Designing a minibinder against an alphaproteobacterial nuclease

This site poses a problem of mixed chemistry. Acidic and basic side chains lie close together, interspersed with aromatic groups and stretches of strand, so a binder must complement one charge without clashing with the next. All structures and binding outcomes here are computer predictions, not measurements.

Target nuclease: MISVWRLFRASRFPLGALLLAGMATSARADPCEGRLPSQPGQQISGTVRYVGDGDSLCVGTSNDPATWIEVRLADFDAPELNAANGRFSKSLLQQVASGQTVACEARRGRSGRVIVFDRVIAVCRVGGRSIGDLLRARHAPEGGN

Starting 66-residue binder: QDTMTIYEDDGYYQHYYYFYAEGNNIYYLVYQYPNPDPDFDGRRYSREDRQRFLAKQLRRFRRALQ

A model of the two together, with the target as the first chain:
Amino acid sequence: MISVWRLFRASRFPLGALLLAGMATSARADPCEGRLPSQPGQQISGTVRYVGDGDSLCVGTSNDPATWIEVRLADFDAPELNAANGRFSKSLLQQVASGQTVACEARRGRSGRVIVFDRVIAVCRVGGRSIGDLLRARHAPEGGN
Amino acid sequence: QDTMTIYEDDGYYQHYYYFYAEGNNIYYLVYQYPNPDPDFDGRRYSREDRQRFLAKQLRRFRRALQ
Repeated sequence: MISVWRLFRASRFPLGALLLAGMATSARADPCEGRLPSQPGQQISGTVRYVGDGDSLCVGTSNDPATWIEVRLADFDAPELNAANGRFSKSLLQQVASGQTVACEARRGRSGRVIVFDRVIAVCRVGGRSIGDLLRARHAPEGGN
Repeated sequence: QDTMTIYEDDGYYQHYYYFYAEGNNIYYLVYQYPNPDPDFDGRRYSREDRQRFLAKQLRRFRRALQ
């Protein structure tokens, strides 16, 4: 595979409400700015403050996004948001996880890393059941990378 | 600081991001280099995952310029 450089340009200044209203098709940054644990086995506890898609969410200890840790679920692989059932998958994760108290444990992903794309790979549990298992109980779509 | 560099390894590709500010603009380069021994039976990270990550790094870079 040949490596490719791609050059992009953006405004130095954040575009206001017009950009947000007009750019619904652009991928948006999540609000989560919490410090990520970097070692497998590390624990993350809090409430689910944000759901990004069918297998990513943020866990926080307060209403301040600086406390919100973004997690990619280690034990569930949802369709991409833009895929045919991506929004459905997101709504199912919201259903089982939004506002819930969770306990998460950091895990190594397939690359051996705990953090990939600024998200910690973790298994998260609500009342002792993994969110992955809760999603499967609702027949959430799996796969479709 | 008017530059920022980020390295990311998703198991399939090594990703390099170089940001620099000039005038009223931010310019950034994205470079992907295939891992020499990738895990082919694993899932790939999506274009959407990368786009959201990039948007977040741009937000952070803008804040650092202020």

Every mutation is in the binder, and each trial is built on and compared with the incumbent, the best design so far.

1. Modeling suggests that, upon mutating isoleucine 26 to methionine, glutamine 32 to asparagine, phenylalanine 53 to histidine and arginine 59 to lysine, the binder loses much of its affinity. The original residues, respectively, pair backbones with target Ala10, hydrogen-bond to Arg6, rest against Phe117 and Asp118, and form a salt bridge with Glu33. No reliable complex emerges, so the responsible change is unknown.

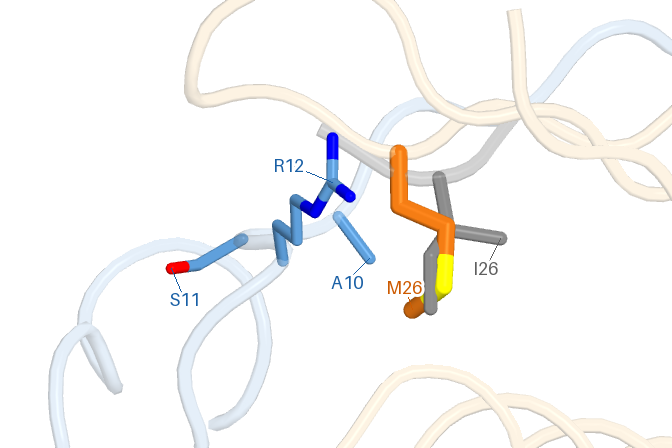
Isoleucine 26 to methionine near target Ala10 and Arg12, with the old side chain gray, the new one orange and target residues blue. Here and below, any dashes link polar atoms that lie close in one sampled model; a bond that most other predictions lack is treated as absent in the text.

2. Changing aspartate 39 to asparagine and arginine 52 to glutamate makes predicted binding far weaker. The variant's placement is uncertain. Binder Asp39 has no lasting contact, whereas helical Arg52 pairs with target Asp53, so the charge reversal is the likelier cause.

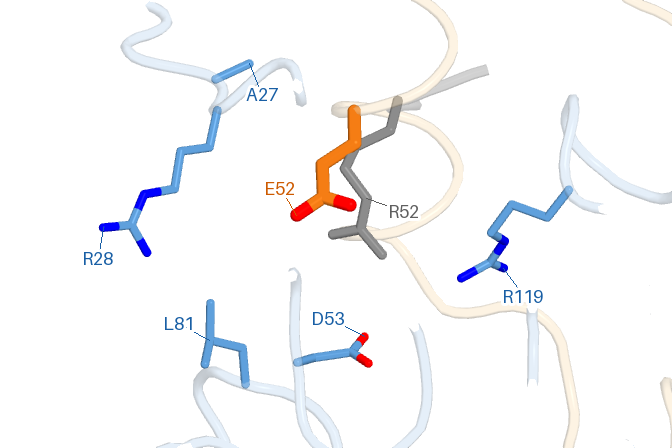
Arginine 52 to glutamate near target Asp53 and Arg119.

3. If glutamate 8 to phenylalanine, tyrosine 17 to tryptophan, valine 30 to histidine and glutamine 51 to isoleucine are applied, predicted binding goes down. The binder shifts. Its Phe8 still touches target Phe117 but lacks glutamate's hydrogen bond to that backbone, and its His30 loses the strand pairing with target Arg6. Positions 17 and 51 are marginal throughout.

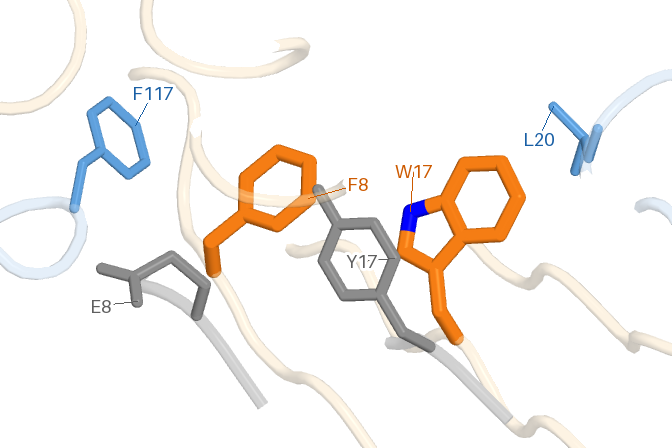
Glutamate 8 to phenylalanine and tyrosine 17 to tryptophan near target Phe117, with the old binder overlaid on the new pose.

4. If glutamate 8 to phenylalanine, aspartate 10 to asparagine and glutamine 57 to lysine were introduced, modeled binding would probably be compromised. Binder Phe8 again cannot supply the hydrogen bond, and Asn10 leaves target Phe117. Binder Lys57 gains a salt bridge to target Asp118 while Lys56 loses its own, suggesting a mere exchange of partners.

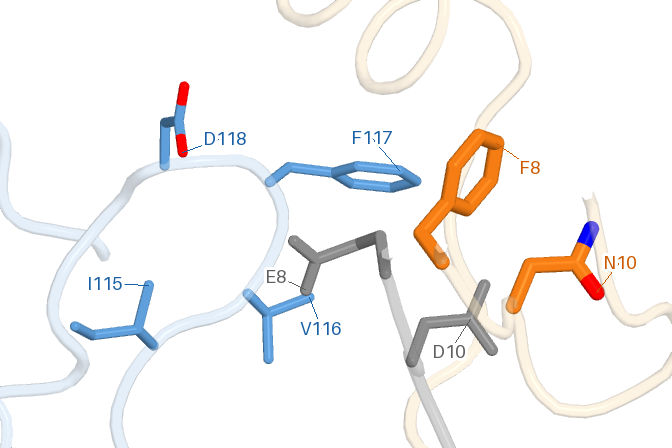
Glutamate 8 to phenylalanine and aspartate 10 to asparagine near target Val116 and Phe117.

5. Bearing tyrosine 7 to valine, lysine 56 to glutamate and arginine 62 to lysine, the binder is predicted to bind far less strongly. No dependable pose results. Binder Lys56 ordinarily bridges to target Asp30, Glu70 and Asp118, a cluster that should repel glutamate, although losing Arg62's contacts with target residues 11–14 may also matter.

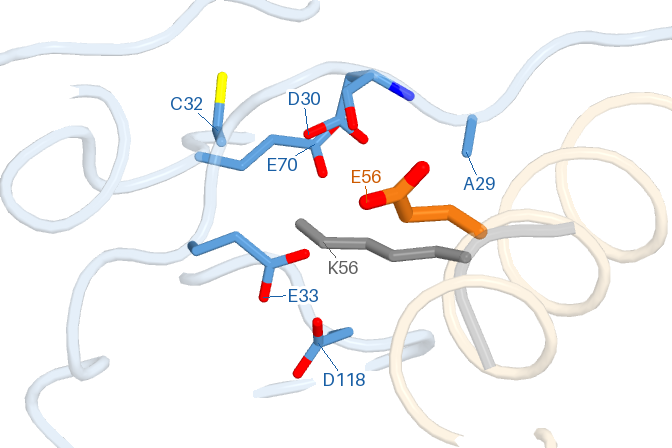
Lysine 56 to glutamate near target Asp30, Glu70 and Asp118, with the variant overlaid on the earlier pose.

6. With valine 30 to tyrosine and lysine 56 to tyrosine, the binder is expected to hold the target much less firmly. The model cannot place it with confidence. A neutral ring cannot replace lysine's salt bridges, and extra bulk at position 30 may disturb packing against target Phe8.

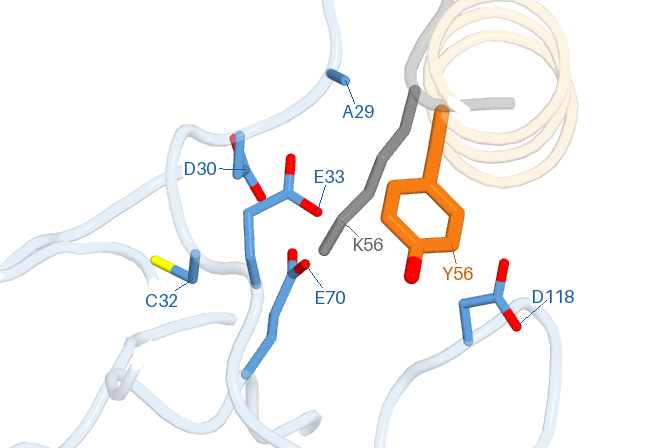
Lysine 56 to tyrosine near target Asp30, Glu70 and Asp118.

7. Modeling suggests that, upon mutating arginine 43 to lysine and tyrosine 45 to leucine, affinity falls sharply. In the incumbent's loop, Arg43 touches target Asn145 and Tyr45 lies against target Val116 and Phe117. The variant has no trustworthy pose, and the old contacts do not explain so large a loss.

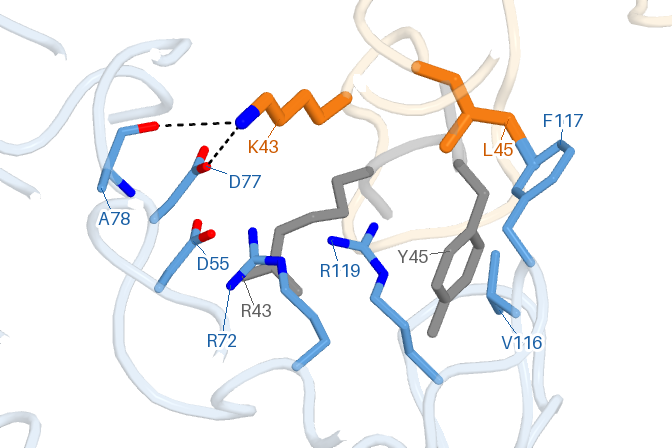
Arginine 43 to lysine and tyrosine 45 to leucine near target Arg72, Val116 and Phe117.

8. Changing tyrosine 17 to leucine, tyrosine 18 to tryptophan, leucine 29 to tyrosine and glutamate 48 to arginine makes computed binding weaker. Binder positions 18 and 29 both lose target Trp5. Arginine at 48 removes a like-charge pairing with target Glu80 but forfeits hydrogen bonds to Leu81 and Asn82, and the losses apparently prevail.

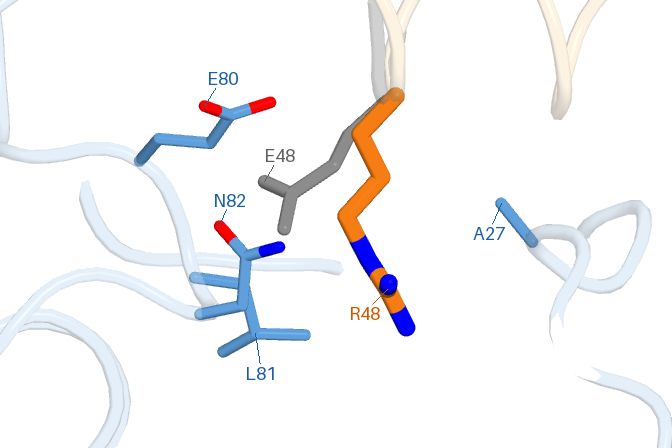
Glutamate 48 to arginine near target Glu80, Leu81 and Asn82.

9. If histidine 15 to isoleucine, aspartate 39 to tyrosine, tyrosine 45 to asparagine and glutamate 48 to glutamine are applied, predicted binding goes up. Neutral binder Gln48 meets target Glu80 without repulsion, Tyr39 reaches target Ser111, and nearby binder Asp41 gains bonds to target Ser111 and Arg113. Together these plausibly outweigh the packing lost at position 45, while position 15 keeps target Phe117. All four mutations enter the incumbent.

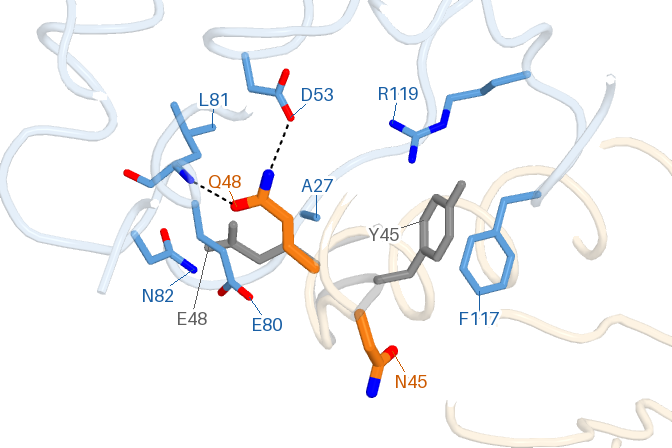
Glutamate 48 to glutamine and tyrosine 45 to asparagine near target Glu80 and Phe117.

10. If arginine 50 to leucine and arginine 62 to histidine were introduced, modeled binding would probably be severely compromised. Binder Leu50 still touches target Phe117, and His62 keeps most contacts but loses a hydrogen bond to the target's Ser11 backbone. These modest changes hardly account for the drop; removing two positive charges may contribute.

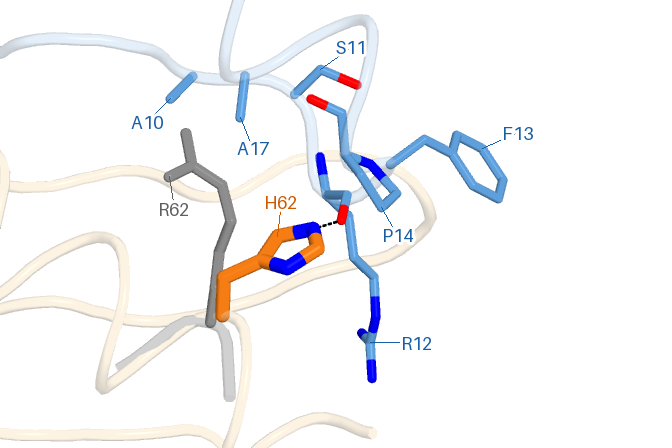
Arginine 62 to histidine near target Ser11, Arg12, Phe13 and Pro14.

11. Bearing aspartate 9 to tyrosine and proline 34 to isoleucine, the binder is predicted to bind less strongly. Position 9 keeps its backbone hydrogen bond to target Arg113, while position 34 now only grazes target Met1 and Ile2. The cost may be indirect: binder Tyr39 leaves target Ser111, and Asp41 trades hydrogen bonds to the target's Arg110 and Ser111 backbone for a salt bridge with Arg110.

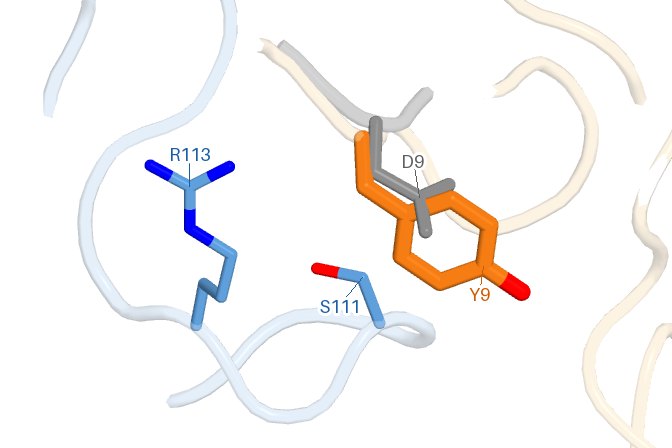
Aspartate 9 to tyrosine near target Ser111 and Arg113.

12. With serine 46 to asparagine and glutamine 51 to glutamate, the binder is expected to hold the target about as firmly. Position 46 goes from resting on target Glu80 to brushing Glu80 and Phe117, and position 51 stays at the fringe near target Ala27. Neither mutation is carried forward from this trial.

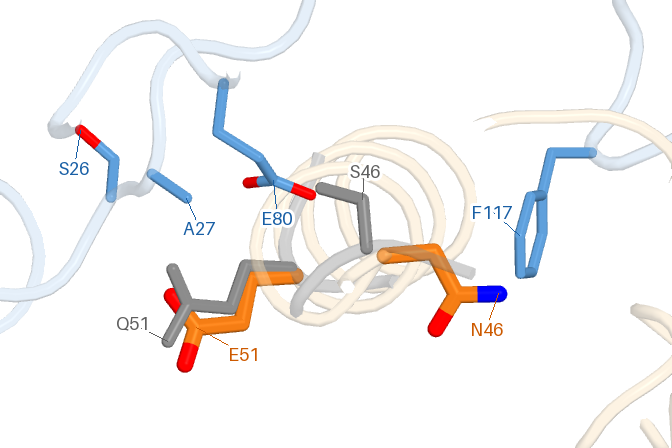
Serine 46 to asparagine and glutamine 51 to glutamate near target Ala27, Glu80 and Phe117.

13. Modeling suggests that, upon mutating isoleucine 15 to tyrosine, isoleucine 26 to phenylalanine, tyrosine 31 to phenylalanine and phenylalanine 40 to tyrosine, the binder loses considerable affinity. No credible complex forms. The incumbent's Ile15, Ile26 and Tyr31 contact target Phe117, Arg12 and Trp5, respectively. A ring at 26 might disrupt strand pairing, but the cause is unresolved.

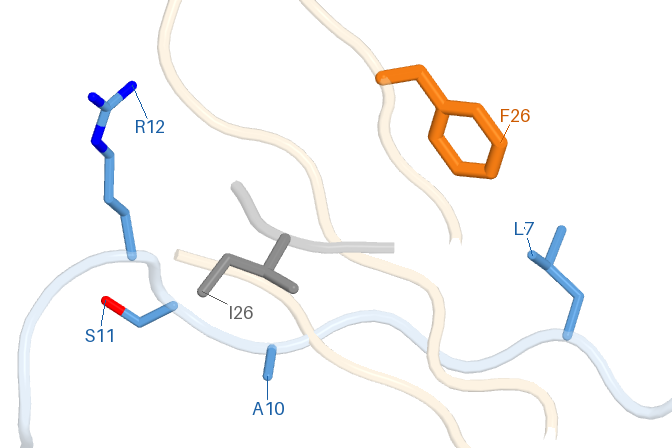
Isoleucine 26 to phenylalanine near target Ala10 and Arg12, with the variant overlaid on the earlier pose.

14. Changing aspartate 10 to glutamate, isoleucine 15 to serine and serine 46 to asparagine makes predicted binding stronger. Binder Glu10 keeps target Phe117, Ser15 releases it, and Asn46 moves onto it from Glu80. Binder Asp41 and Arg43 gain contacts with target Ile121 and Ala78, respectively, suggesting a better-seated loop. Asn46 brought no gain in trial 12, so context may matter. All three join the incumbent.

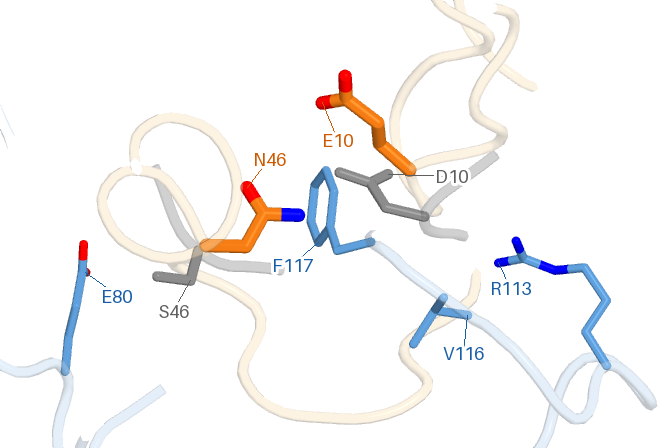
Aspartate 10 to glutamate and serine 46 to asparagine near target Glu80 and Phe117.

15. If glutamate 8 to glutamine, asparagine 25 to serine, arginine 50 to tyrosine and arginine 59 to isoleucine are applied, computed binding goes down steeply. Position 8 loses its salt bridge to target Arg113, and position 59 loses both the Glu33 salt bridge and a hydrogen bond to the Asp30 backbone. These losses probably dominate, since positions 25 and 50 keep their partners.

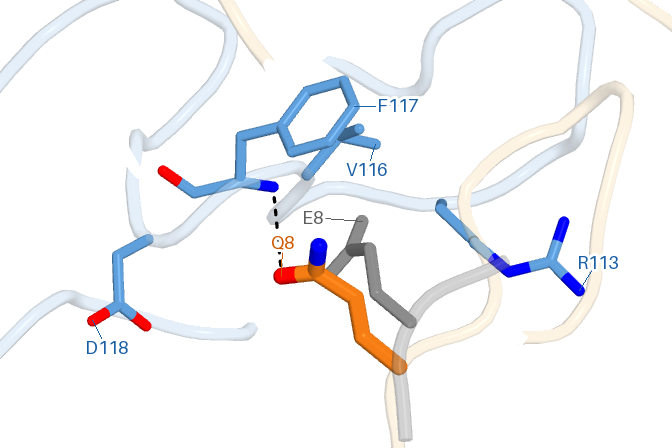
Glutamate 8 to glutamine near target Arg113 and Phe117.

16. If arginine 44 to phenylalanine and arginine 62 to glutamine were introduced, modeled binding would probably suffer. Binder Phe44 leaves target Asn145 for Arg72, Val116 and Ile121, while binder Asp41 loses its hydrogen bonds to the target's Arg110 and Ser111 backbone. Binder Gln62 no longer touches target Arg12. The new hydrophobic contacts apparently cannot compensate.

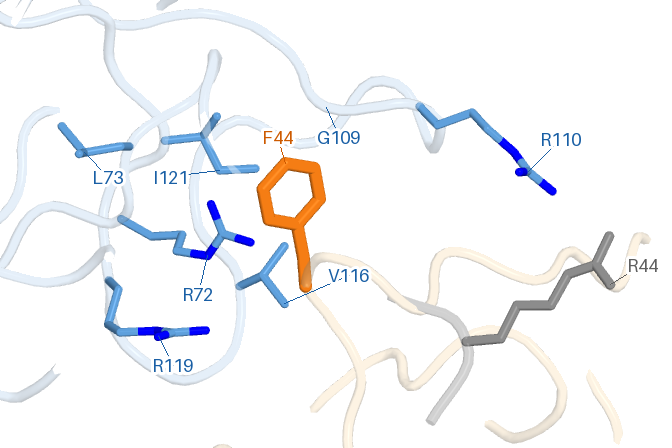
Arginine 44 to phenylalanine near target Arg72, Val116 and Ile121, with the old binder overlaid on the new pose.

17. Bearing glutamate 8 to aspartate, aspartate 49 to proline and arginine 50 to asparagine, the binder is predicted to bind much less strongly. The pose shifts. Position 8 loses its salt bridge to target Arg113, position 49 loses its bridge to Arg119, and positions 49 and 50 both leave Phe117. Proline may also distort the helix.

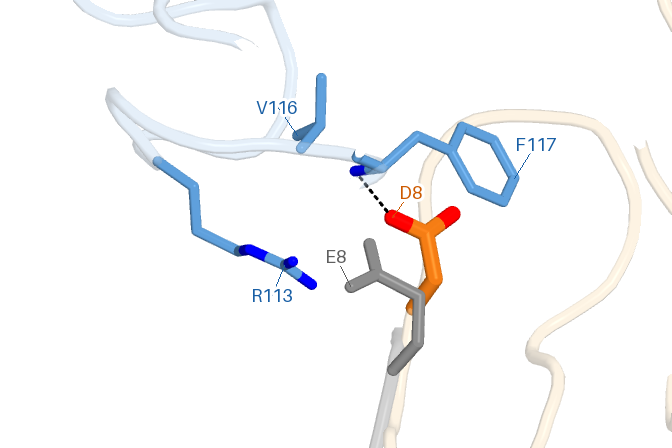
Glutamate 8 to aspartate near target Arg113 and Phe117.

18. With glutamate 8 to aspartate and tyrosine 28 to glutamate, the binder is expected to hold the target more firmly. The strand pairing changes register: binder Glu28 pairs with target Trp5 and Leu7 instead of Phe8 and forms a salt bridge with Arg6. Binder Asp8 keeps only its packing against target Phe117, but Asp9 and Glu10 take over Arg113. The added charge pairing is a plausible cause, although neither mutation is tested alone. Both enter the incumbent.

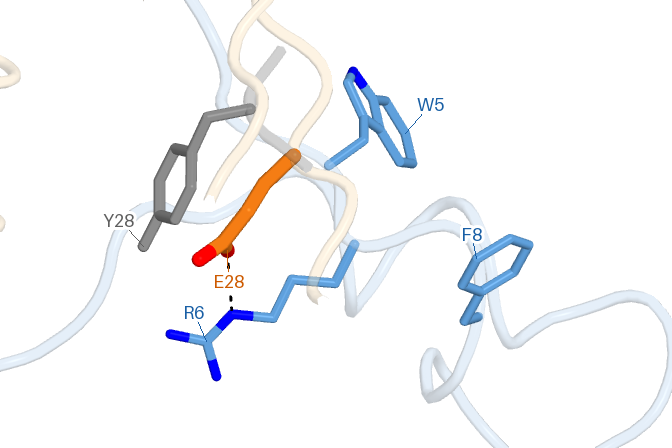
Tyrosine 28 to glutamate near target Trp5, Arg6 and Phe8.

19. Modeling suggests that, upon mutating phenylalanine 40 to tryptophan, arginine 43 to phenylalanine and glutamine 48 to lysine, affinity drops greatly. Position 43 exchanges salt bridges with target Asp53 and Asp55 for packing against Arg72 and Val116, probably the main cost. Binder Lys48 forms no salt bridge with target Glu80, and Trp40 remains peripheral. The pose shifts, shedding hydrogen bonds to target Ser3 and Trp5.

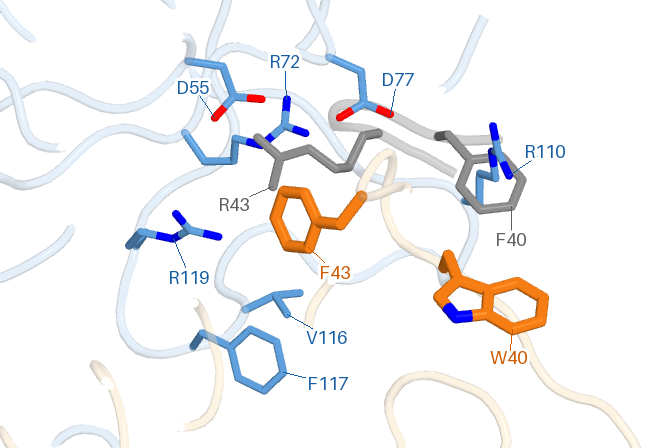
Arginine 43 to phenylalanine and phenylalanine 40 to tryptophan near target Asp55, Arg72 and Arg110.

The best design combines trials 9, 14 and 18. It has a confidently modeled interface and is predicted to bind far better than the starting design.

Final binder: QDTMTIYDDEGYYQSYYYFYAEGNNIYELVYQYPNPDPYFDGRRNNRQDRQRFLAKQLRRFRRALQ

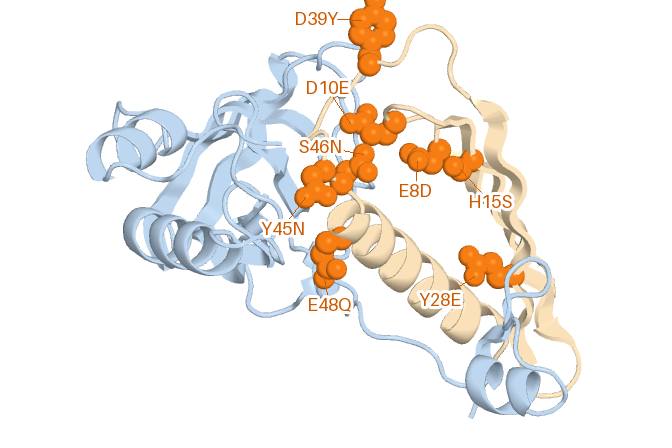
The final complex, with the target pale blue, the binder pale orange and side chains that differ from the start as orange spheres.

Because mutations come in groups, the preferences of individual positions remain inferences. The predictions favor positive binder residues facing the target's acids: Arg43 at Asp53 and Asp55, Arg52 at Asp30 and Asp53, Lys56 at Glu70 and Asp118, and Arg59, Arg60 and Arg63 at Glu33. They favor binder acids facing target arginines: Asp9, Glu10 and Asp41 at Arg113, Glu28 at Arg6, and Asp49 at Arg119.

The favored design also pairs binder residues 24–28 with the target backbone from Ser3 to Leu7, and surrounds target Phe117 with several side chains, including Arg50 and Phe53. Beside target Glu80, neutral amides at binder positions 45, 46 and 48 appear suitable.

The predictions disfavor removing or reversing the helix's positive charges, even at Arg50 and Arg62, whose contacts explain little. They also argue against proline at 49, aromatic replacements for the loop arginines at 43 and 44, and bulkier residues at strand positions 26 and 30.